Designing a nanobody against a transposase IS66 C-terminal domain-containing protein

The target is a transposase IS66 C-terminal domain-containing protein from the Bacillus cereus group.

Target sequence: MFSNTPRGARGSAIMYSVVETAKENNLSPYHYLLYLFETLPNIDLNNKEEIDKVLPWSTELPPRCRLPKKVK

Starting nanobody, numbered sequentially along the chain: QVQLVESGGALVQPGGSLRLSCAASGFTSSFTLDRWYRQAPGKEREWVATIISPVGNTAYEDSVKGRFTISRDDARNTVYLQMNSLKPEDTAVYYCAKLDIDFDSRYPAVSWGQGTQVTVSS

Computed backbone of the complex, before any changes:
């Protein structure tokens, strides 16, 4: 039940944006969100490289986040 | 650009309570991570607490667990740190920080507040 995680209308809009961006980058929204919530609590805000690694367009995302390349 | 302003720092006695606020201005809707840090004189800044919006997941440094609570008021765009059972070791300048990820613009932004002084002294 992926869509039932966020609270309220504002939370739902933000979550839809994250999901849509993950899809645009050929990512599984489920695994990408899991990765974000596993990683963000310990992220170093003074380390731009570390922050960049969790973005949907990063080449360093775990392989489990990626969808197969046959995307229309 | 988001600007963060902390408030609520004060001198309190051991065992007392204090609530810090971190008000954000210029904020746009996005996925955010909000944190409190503190820095005591002569020490390195240390992480205290984190809240991740919109889910609301929280995390705390071990020495403050059970005594401090981080929360967020979306309507006021303000993050709080409720500090109970304060100890002299909690004396520090407290800073809030925000990581704001706007997935539409694809640019993450990090903002820091100016700090607010908390002093716990008998």
């Amino acid at each position: 039940m992926f869509s039932n995680t966020p609270r309220g209308a504002r939370g739902s809009a933000i979550m839809y944006s994250v999901v849509e961006t993950a899809k645009e980058n050929n990512l599984s929204p489920y695994h990408y969100l899991l990765y974000l919530f596993e990683t963000l609590p310990n992220i170093d805000l003074n380390n731009k490289e570390e922050i960049d690694k969790v973005l949907p367009w990063s080449t360093e995302l775990p392989p489990r986040c990626r969808l197969p390349k046959k995307v229309k | 650009q988001v600007q963060l302003v902390e408030s609520g720092g004060a001198l309190v006695q051991p065992g007392g309570s204090l609530r810090l606020s971190c008000a954000a201005s210029g904020f746009t809707s996005s996925f955010t991570l909000d944190r409190w840090y503190r820095q005591a004189p002569g020490k390195e800044r240390e992480w205290v607490a984190t809240i991740i919006s919109p889910v609301g997941n929280t995390a705390y440094e071990d020495s403050v667990k059970g005594r401090f609570t981080i929360s967020r008021d979306d309507a006021r765009n303000t993050v709080y740190l409720q500090m109970n059972s304060l100890k002299p070791e909690d004396t520090a300048v407290y800073y809030c920080a925000k990581l704001d990820i706007d997935f539409d613009s694809r640019y993450p932004a990090v903002s820091w507040g100016q700090g607010t002084q908390v002093t716990v002294s008998s």

Every structure and binding outcome here comes from computation, and nothing has been measured.

1. What does T58->I/D100->E do, when neither the binder's T58 in CDR2 nor its D100 in CDR3 keeps steady contact with the target? The design ranks better and becomes the current lead, carrying both substitutions forward. The new side chains make no lasting contact either, so the interface does not explain the gain, and neither can be credited alone.

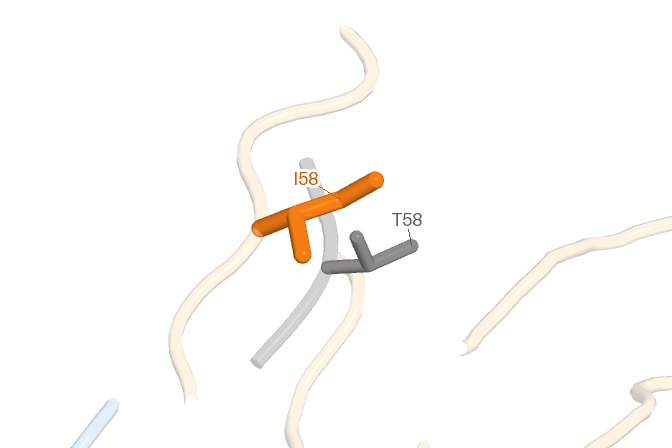
T58->I, with the old side chain in gray and the new in orange; target residues, blue in these close-ups, are too distant to appear here. Throughout, dashed lines are the polar contacts of just the one model drawn; the text counts only contacts that most of the models share.

2. R35 in CDR1 hydrogen-bonds to the target's backbone at L40, P41 and I43, and lies against I43 and L45. How does R35->F fare? Computed binding goes down sharply, and the variant cannot be placed on the target with confidence. Phenylalanine could offer nonpolar contact, but its ring cannot donate hydrogen bonds to backbone carbonyls, so an anchor is probably lost.

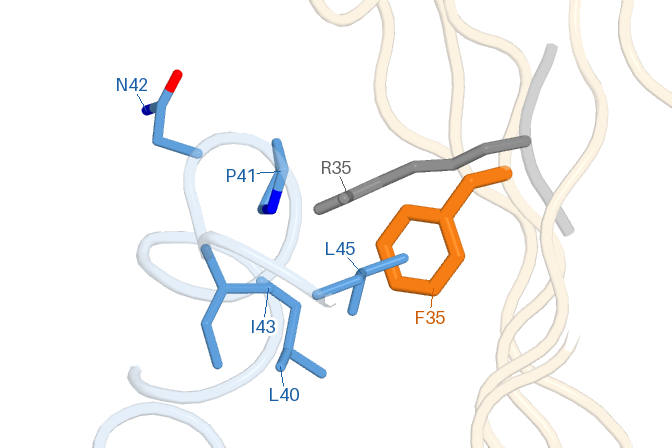
R35->F beside target residues L40, P41, N42, I43 and L45.

3. What follows from I52->G, which removes a CDR2 side chain resting on the target's F37 and L40? The variant scores below the current lead. G52 has no consistent contact with the target, and the likely cost is that this hydrophobic patch is less well covered.

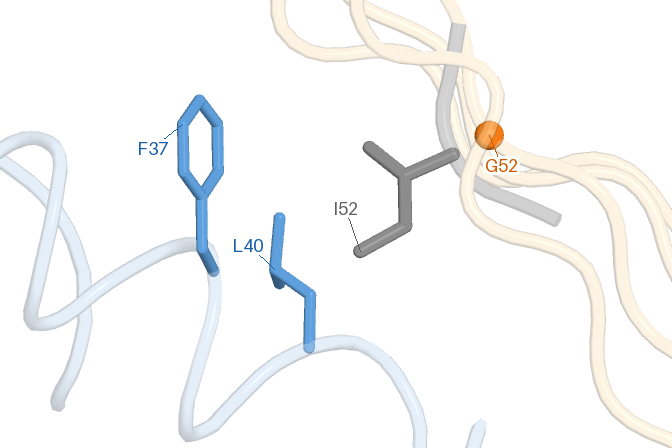
I52->G with the target's F37 and L40.

4. A97 in CDR3 only grazes the target's L45. Does A97->G make a difference? Predicted affinity stays about level, and the substitution is not kept. Glycine still grazes L45, while the binder's R35 loses its contact there and its R72 comes near the like-charged target R10. These shifts have little net effect, and the alanine methyl appears dispensable.

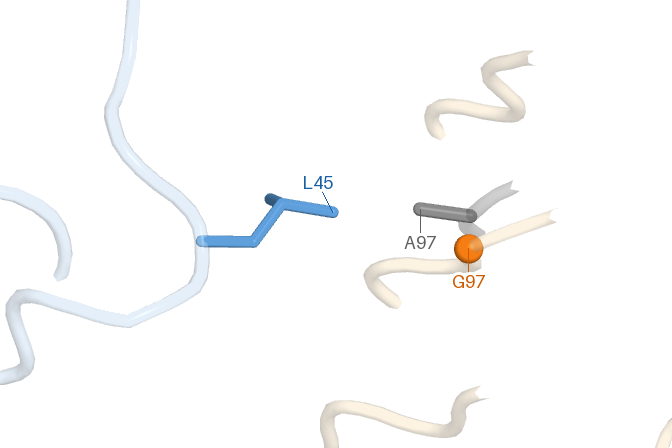
A97->G next to target residue L45.

5. P108 in CDR3 sits against the target's I51 and L55. What happens with P108->V? Predicted affinity rises greatly, making this the current lead. V108 retains only the L55 contact, but over in CDR1, S30 gains contact with the target's I14, and F31 with its I14 and V18. Replacing the constrained proline may let the whole binder settle better against the target, although the local contacts alone do not explain the gain.

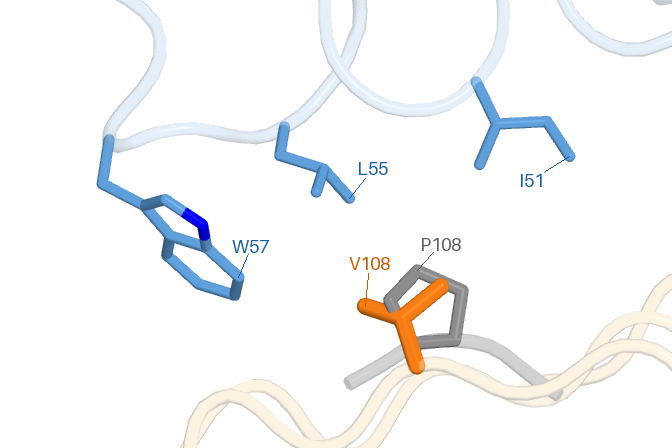
P108->V among target residues I51, L55 and W57.

6. The binder's E100 has no regular partner on the target, while its V108 touches target L55. Where does E100->D/V108->A land? It ranks worse than the current lead. A108 still reaches L55, and the binder's V110 picks up target L45. Valine's larger, branched side chain may support the loop better than alanine, but the return to aspartate at 100 could also be responsible.

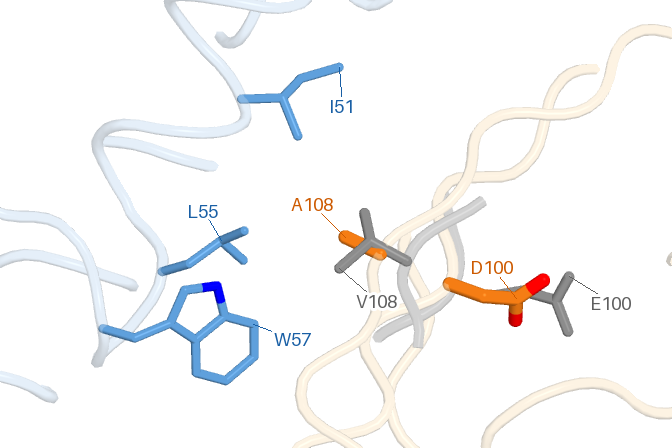
E100->D/V108->A, shown with the target's I51, L55 and W57.

7. In CDR1, S30 meets the target's I14, and L33 meets its L40 and L45. What comes of enlarging both with S30->M/L33->F? The variant is predicted to bind far more weakly. M30 only brushes I14, whereas F33 spreads over target L40, P41, I43 and L45. The binder's F31, R35 and F103 add contacts, but its I52 loses target L40 and P41. The ring may crowd I52 aside, though methionine could share the blame. Extra contacts need not mean a better fit.

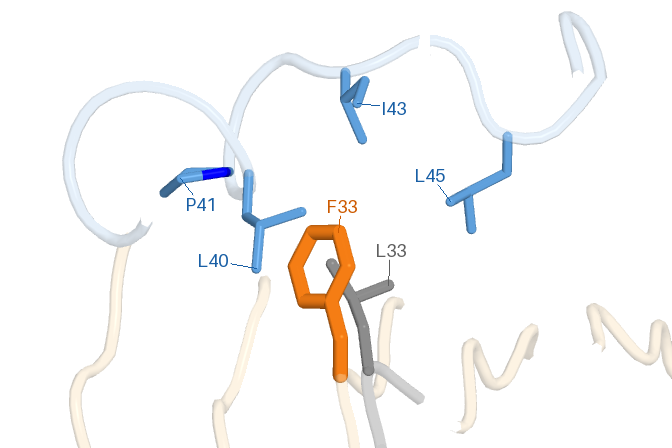
L33->F with target residues L40, P41, I43 and L45.

8. In CDR3, F103 lies against the target's V18, T21 and P56, and R106 against its W57. How does F103->Y/R106->G compare with the current lead? It scores about the same and is not carried forward. Y103 keeps the ring's contacts and adds a hydrogen bond to target Y32 and a backbone hydrogen bond with T21. The binder's F31 gains target M15 and L36, but G106 hardly reaches W57. Gains and losses may cancel, or both substitutions may matter little.

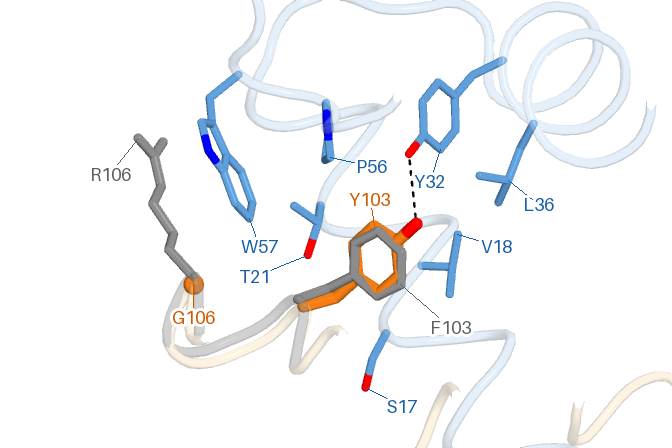
F103->Y/R106->G amid target residues including V18, T21, Y32, P56 and W57.

9. G56 in CDR2 makes no sustained contact with the target. What does adding a ring through G56->F do? Computed binding is essentially unchanged, so the current lead stays. F56 merely skims target R7, while the binder's S30 loses target I14 and its F31 loses V18. The ring seems to find no hydrophobic pocket to fill.

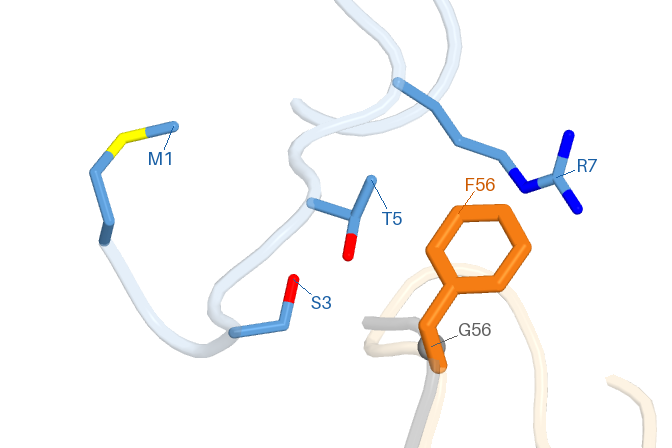
G56->F near the target's M1, S3, T5 and R7.

10. How does A97->P play out, given the light touch of the binder's alanine on target L45? Predicted affinity falls. P97 makes fuller contact with L45 and the binder's F31 gains target L36, but S30 and F31 lose their contacts with target I14 and V18, respectively. Those same losses carried no clear penalty in round 9. Since glycine is tolerated here, a likelier cause is that proline, with its restricted backbone and missing amide hydrogen, disturbs the base of CDR3.

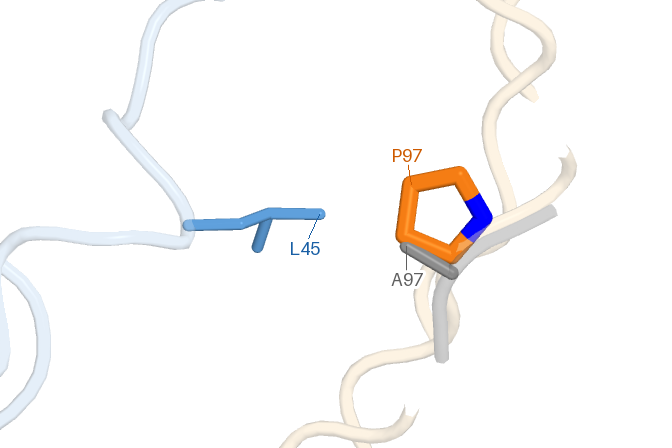
A97->P alongside target residue L45.

11. In the current lead, I52 touches the target's L40 and P41, and its CDR2 neighbor P54 rests on target G11, I14 and M15. What is the effect of I52->L/P54->G? The pair ranks worse. L52 contacts target F37 instead, G54 scarcely reaches G11 and I14, and the binder's L33 loses target L40 and L45. Removing the proline ring plausibly costs both packing and loop rigidity, but its effect cannot be separated from leucine's different branching.

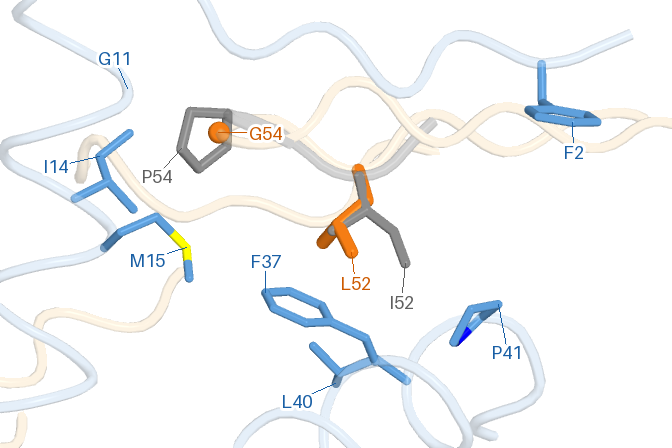
I52->L/P54->G with target residues including G11, I14, M15, F37, L40 and P41.

12. What if I52->R alone puts a charge where the binder's isoleucine meets target L40 and P41? Computed binding goes down. R52 lies against target F37, while the binder's F31 loses target V18 and its L33 loses L45. A long, charged side chain probably suits this nonpolar patch poorly. Together with the glycine and leucine variants, this suggests that the site favors isoleucine's hydrophobic bulk, and perhaps its shape.

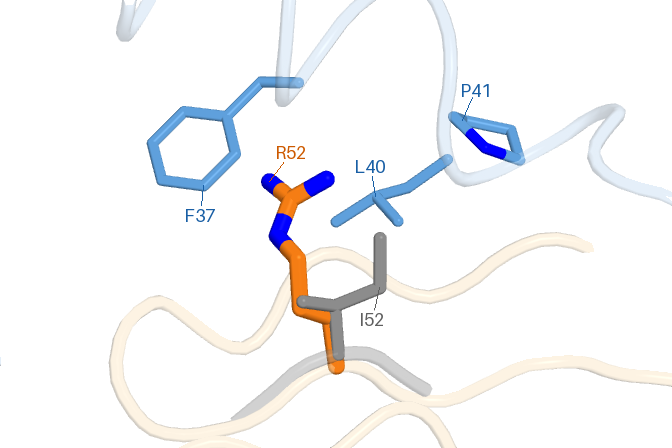
I52->R beside the target's F37, L40 and P41.

13. D104 in CDR3 hydrogen-bonds to the target's S17. How does the design respond to D104->S? It ranks about level with the current lead, which is retained. Serine makes only glancing contact with target S17 and T21, and the hydrogen bond is gone. That bond apparently adds little, as is common where water can satisfy the same groups.

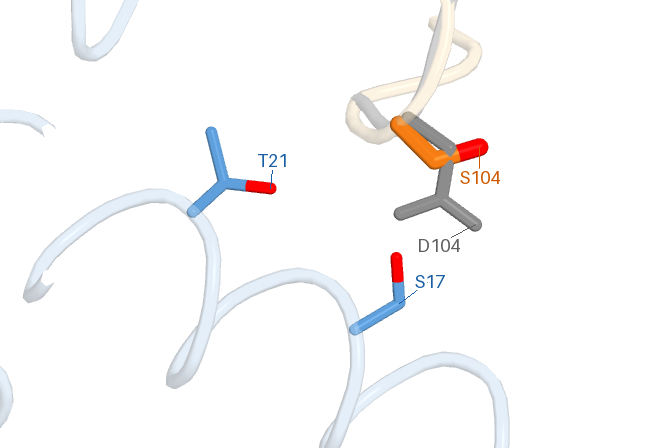
D104->S with target residues S17 and T21.

14. The binder's R35 now hydrogen-bonds to the backbone of target P41 and I43 and leans on I43 and L45, while its R106 touches target W57. What does R35->A/R106->Q bring? The variant scores far below the current lead, with no reliable binding arrangement from which to read contacts. Losing R35 is the likelier cause, since replacing it alone is very costly in round 2, whereas the round 8 variant manages without R106.

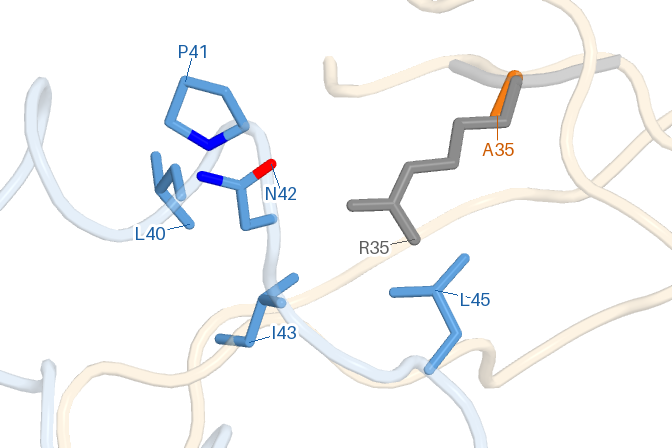
R35->A, with the variant laid onto the earlier design's pose, beside target L40, P41, N42, I43 and L45.

15. In CDR3, I101 contacts the target's L55, and V110 is just within reach of its L45 and I51. How do the larger side chains of I101->W/V110->M fare? Predicted affinity falls steeply, and the binder's placement becomes uncertain. Tryptophan may be too bulky for the space beside L55, but there are no trustworthy contacts to confirm this, and methionine may contribute.

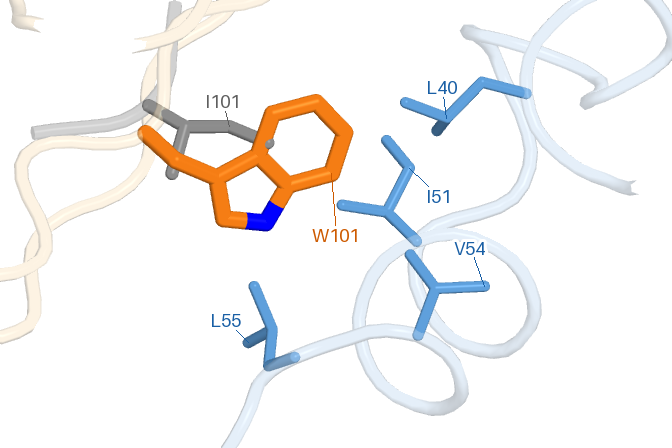
I101->W among target residues L40, I51, V54 and L55.

16. L99 in CDR3 nestles against the target's L45 and I51. What results from L99->Y? The design is predicted to bind much more weakly. Y99 keeps both contacts and hydrogen-bonds to the backbone of L45, and the binder's T50 gains contact and a hydrogen bond with target P41. However, the binder's S30 loses target I14 and its I52 loses L40. The larger ring probably shifts the binder in a way that the new bonds cannot repay.

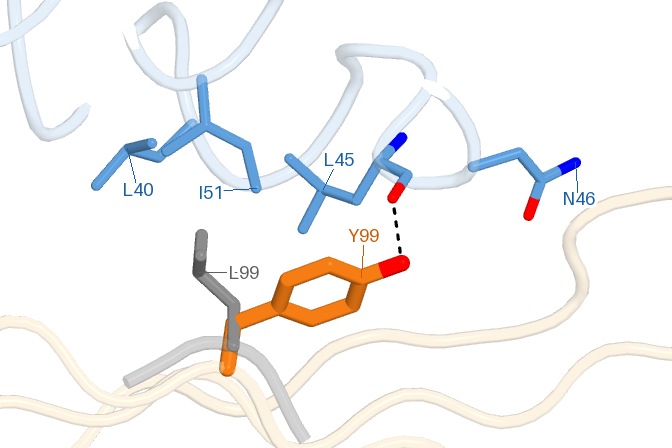
L99->Y with the target's L40, L45, N46 and I51.

The best design overall comes from round 5 and carries T58->I/D100->E/P108->V. It ranks far better than the starting nanobody, and its interface is predicted with confidence.

Final sequence: QVQLVESGGALVQPGGSLRLSCAASGFTSSFTLDRWYRQAPGKEREWVATIISPVGNIAYEDSVKGRFTISRDDARNTVYLQMNSLKPEDTAVYYCAKLEIDFDSRYVAVSWGQGTQVTVSS

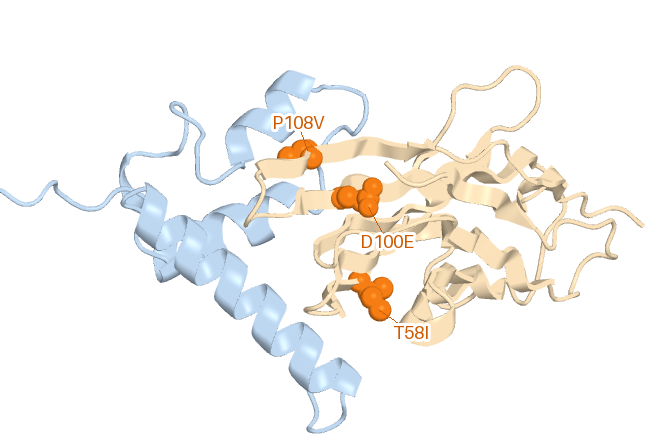
The whole final complex, with the target in pale blue, the binder in pale orange and the side chains that differ from the start as orange spheres.

The predictions favor a mostly hydrophobic interface around a polar anchor: arginine at binder position 35, hydrogen-bonded to the backbone of target P41 and I43. In CDR1, the aromatic F31 covers target I14, V18, F37 and L40, with the small S30 beside I14 and L33 on L40 and L45. In CDR2, compact nonpolar residues fit, with I52 on target L40 and P41, P54 on G11, I14 and M15, and V55 on M15 and F37. The case for F31 and V55 rests on contacts alone.

In CDR3, the favored design sets the aliphatic L99 against target L45 and I51, I101 and V108 against L55, and an aromatic ring at 103 against V18, T21 and P56. Valine in place of proline at 108 is the clearest single gain, while I58 and E100 help as a pair for reasons the contacts leave open. Binder positions 56 and 104 tolerate the substitutions tried.

The predictions argue against removing R35, stripping or charging the side chain at 52, and placing proline at 97 or tyrosine at 99. Large rings at 33 and 101 and glycine at 54 also look unfavorable, though each is tried only alongside another substitution. On this target, computed binding seems to depend more on side chains of fitting size than on added bulk or extra hydrogen bonds.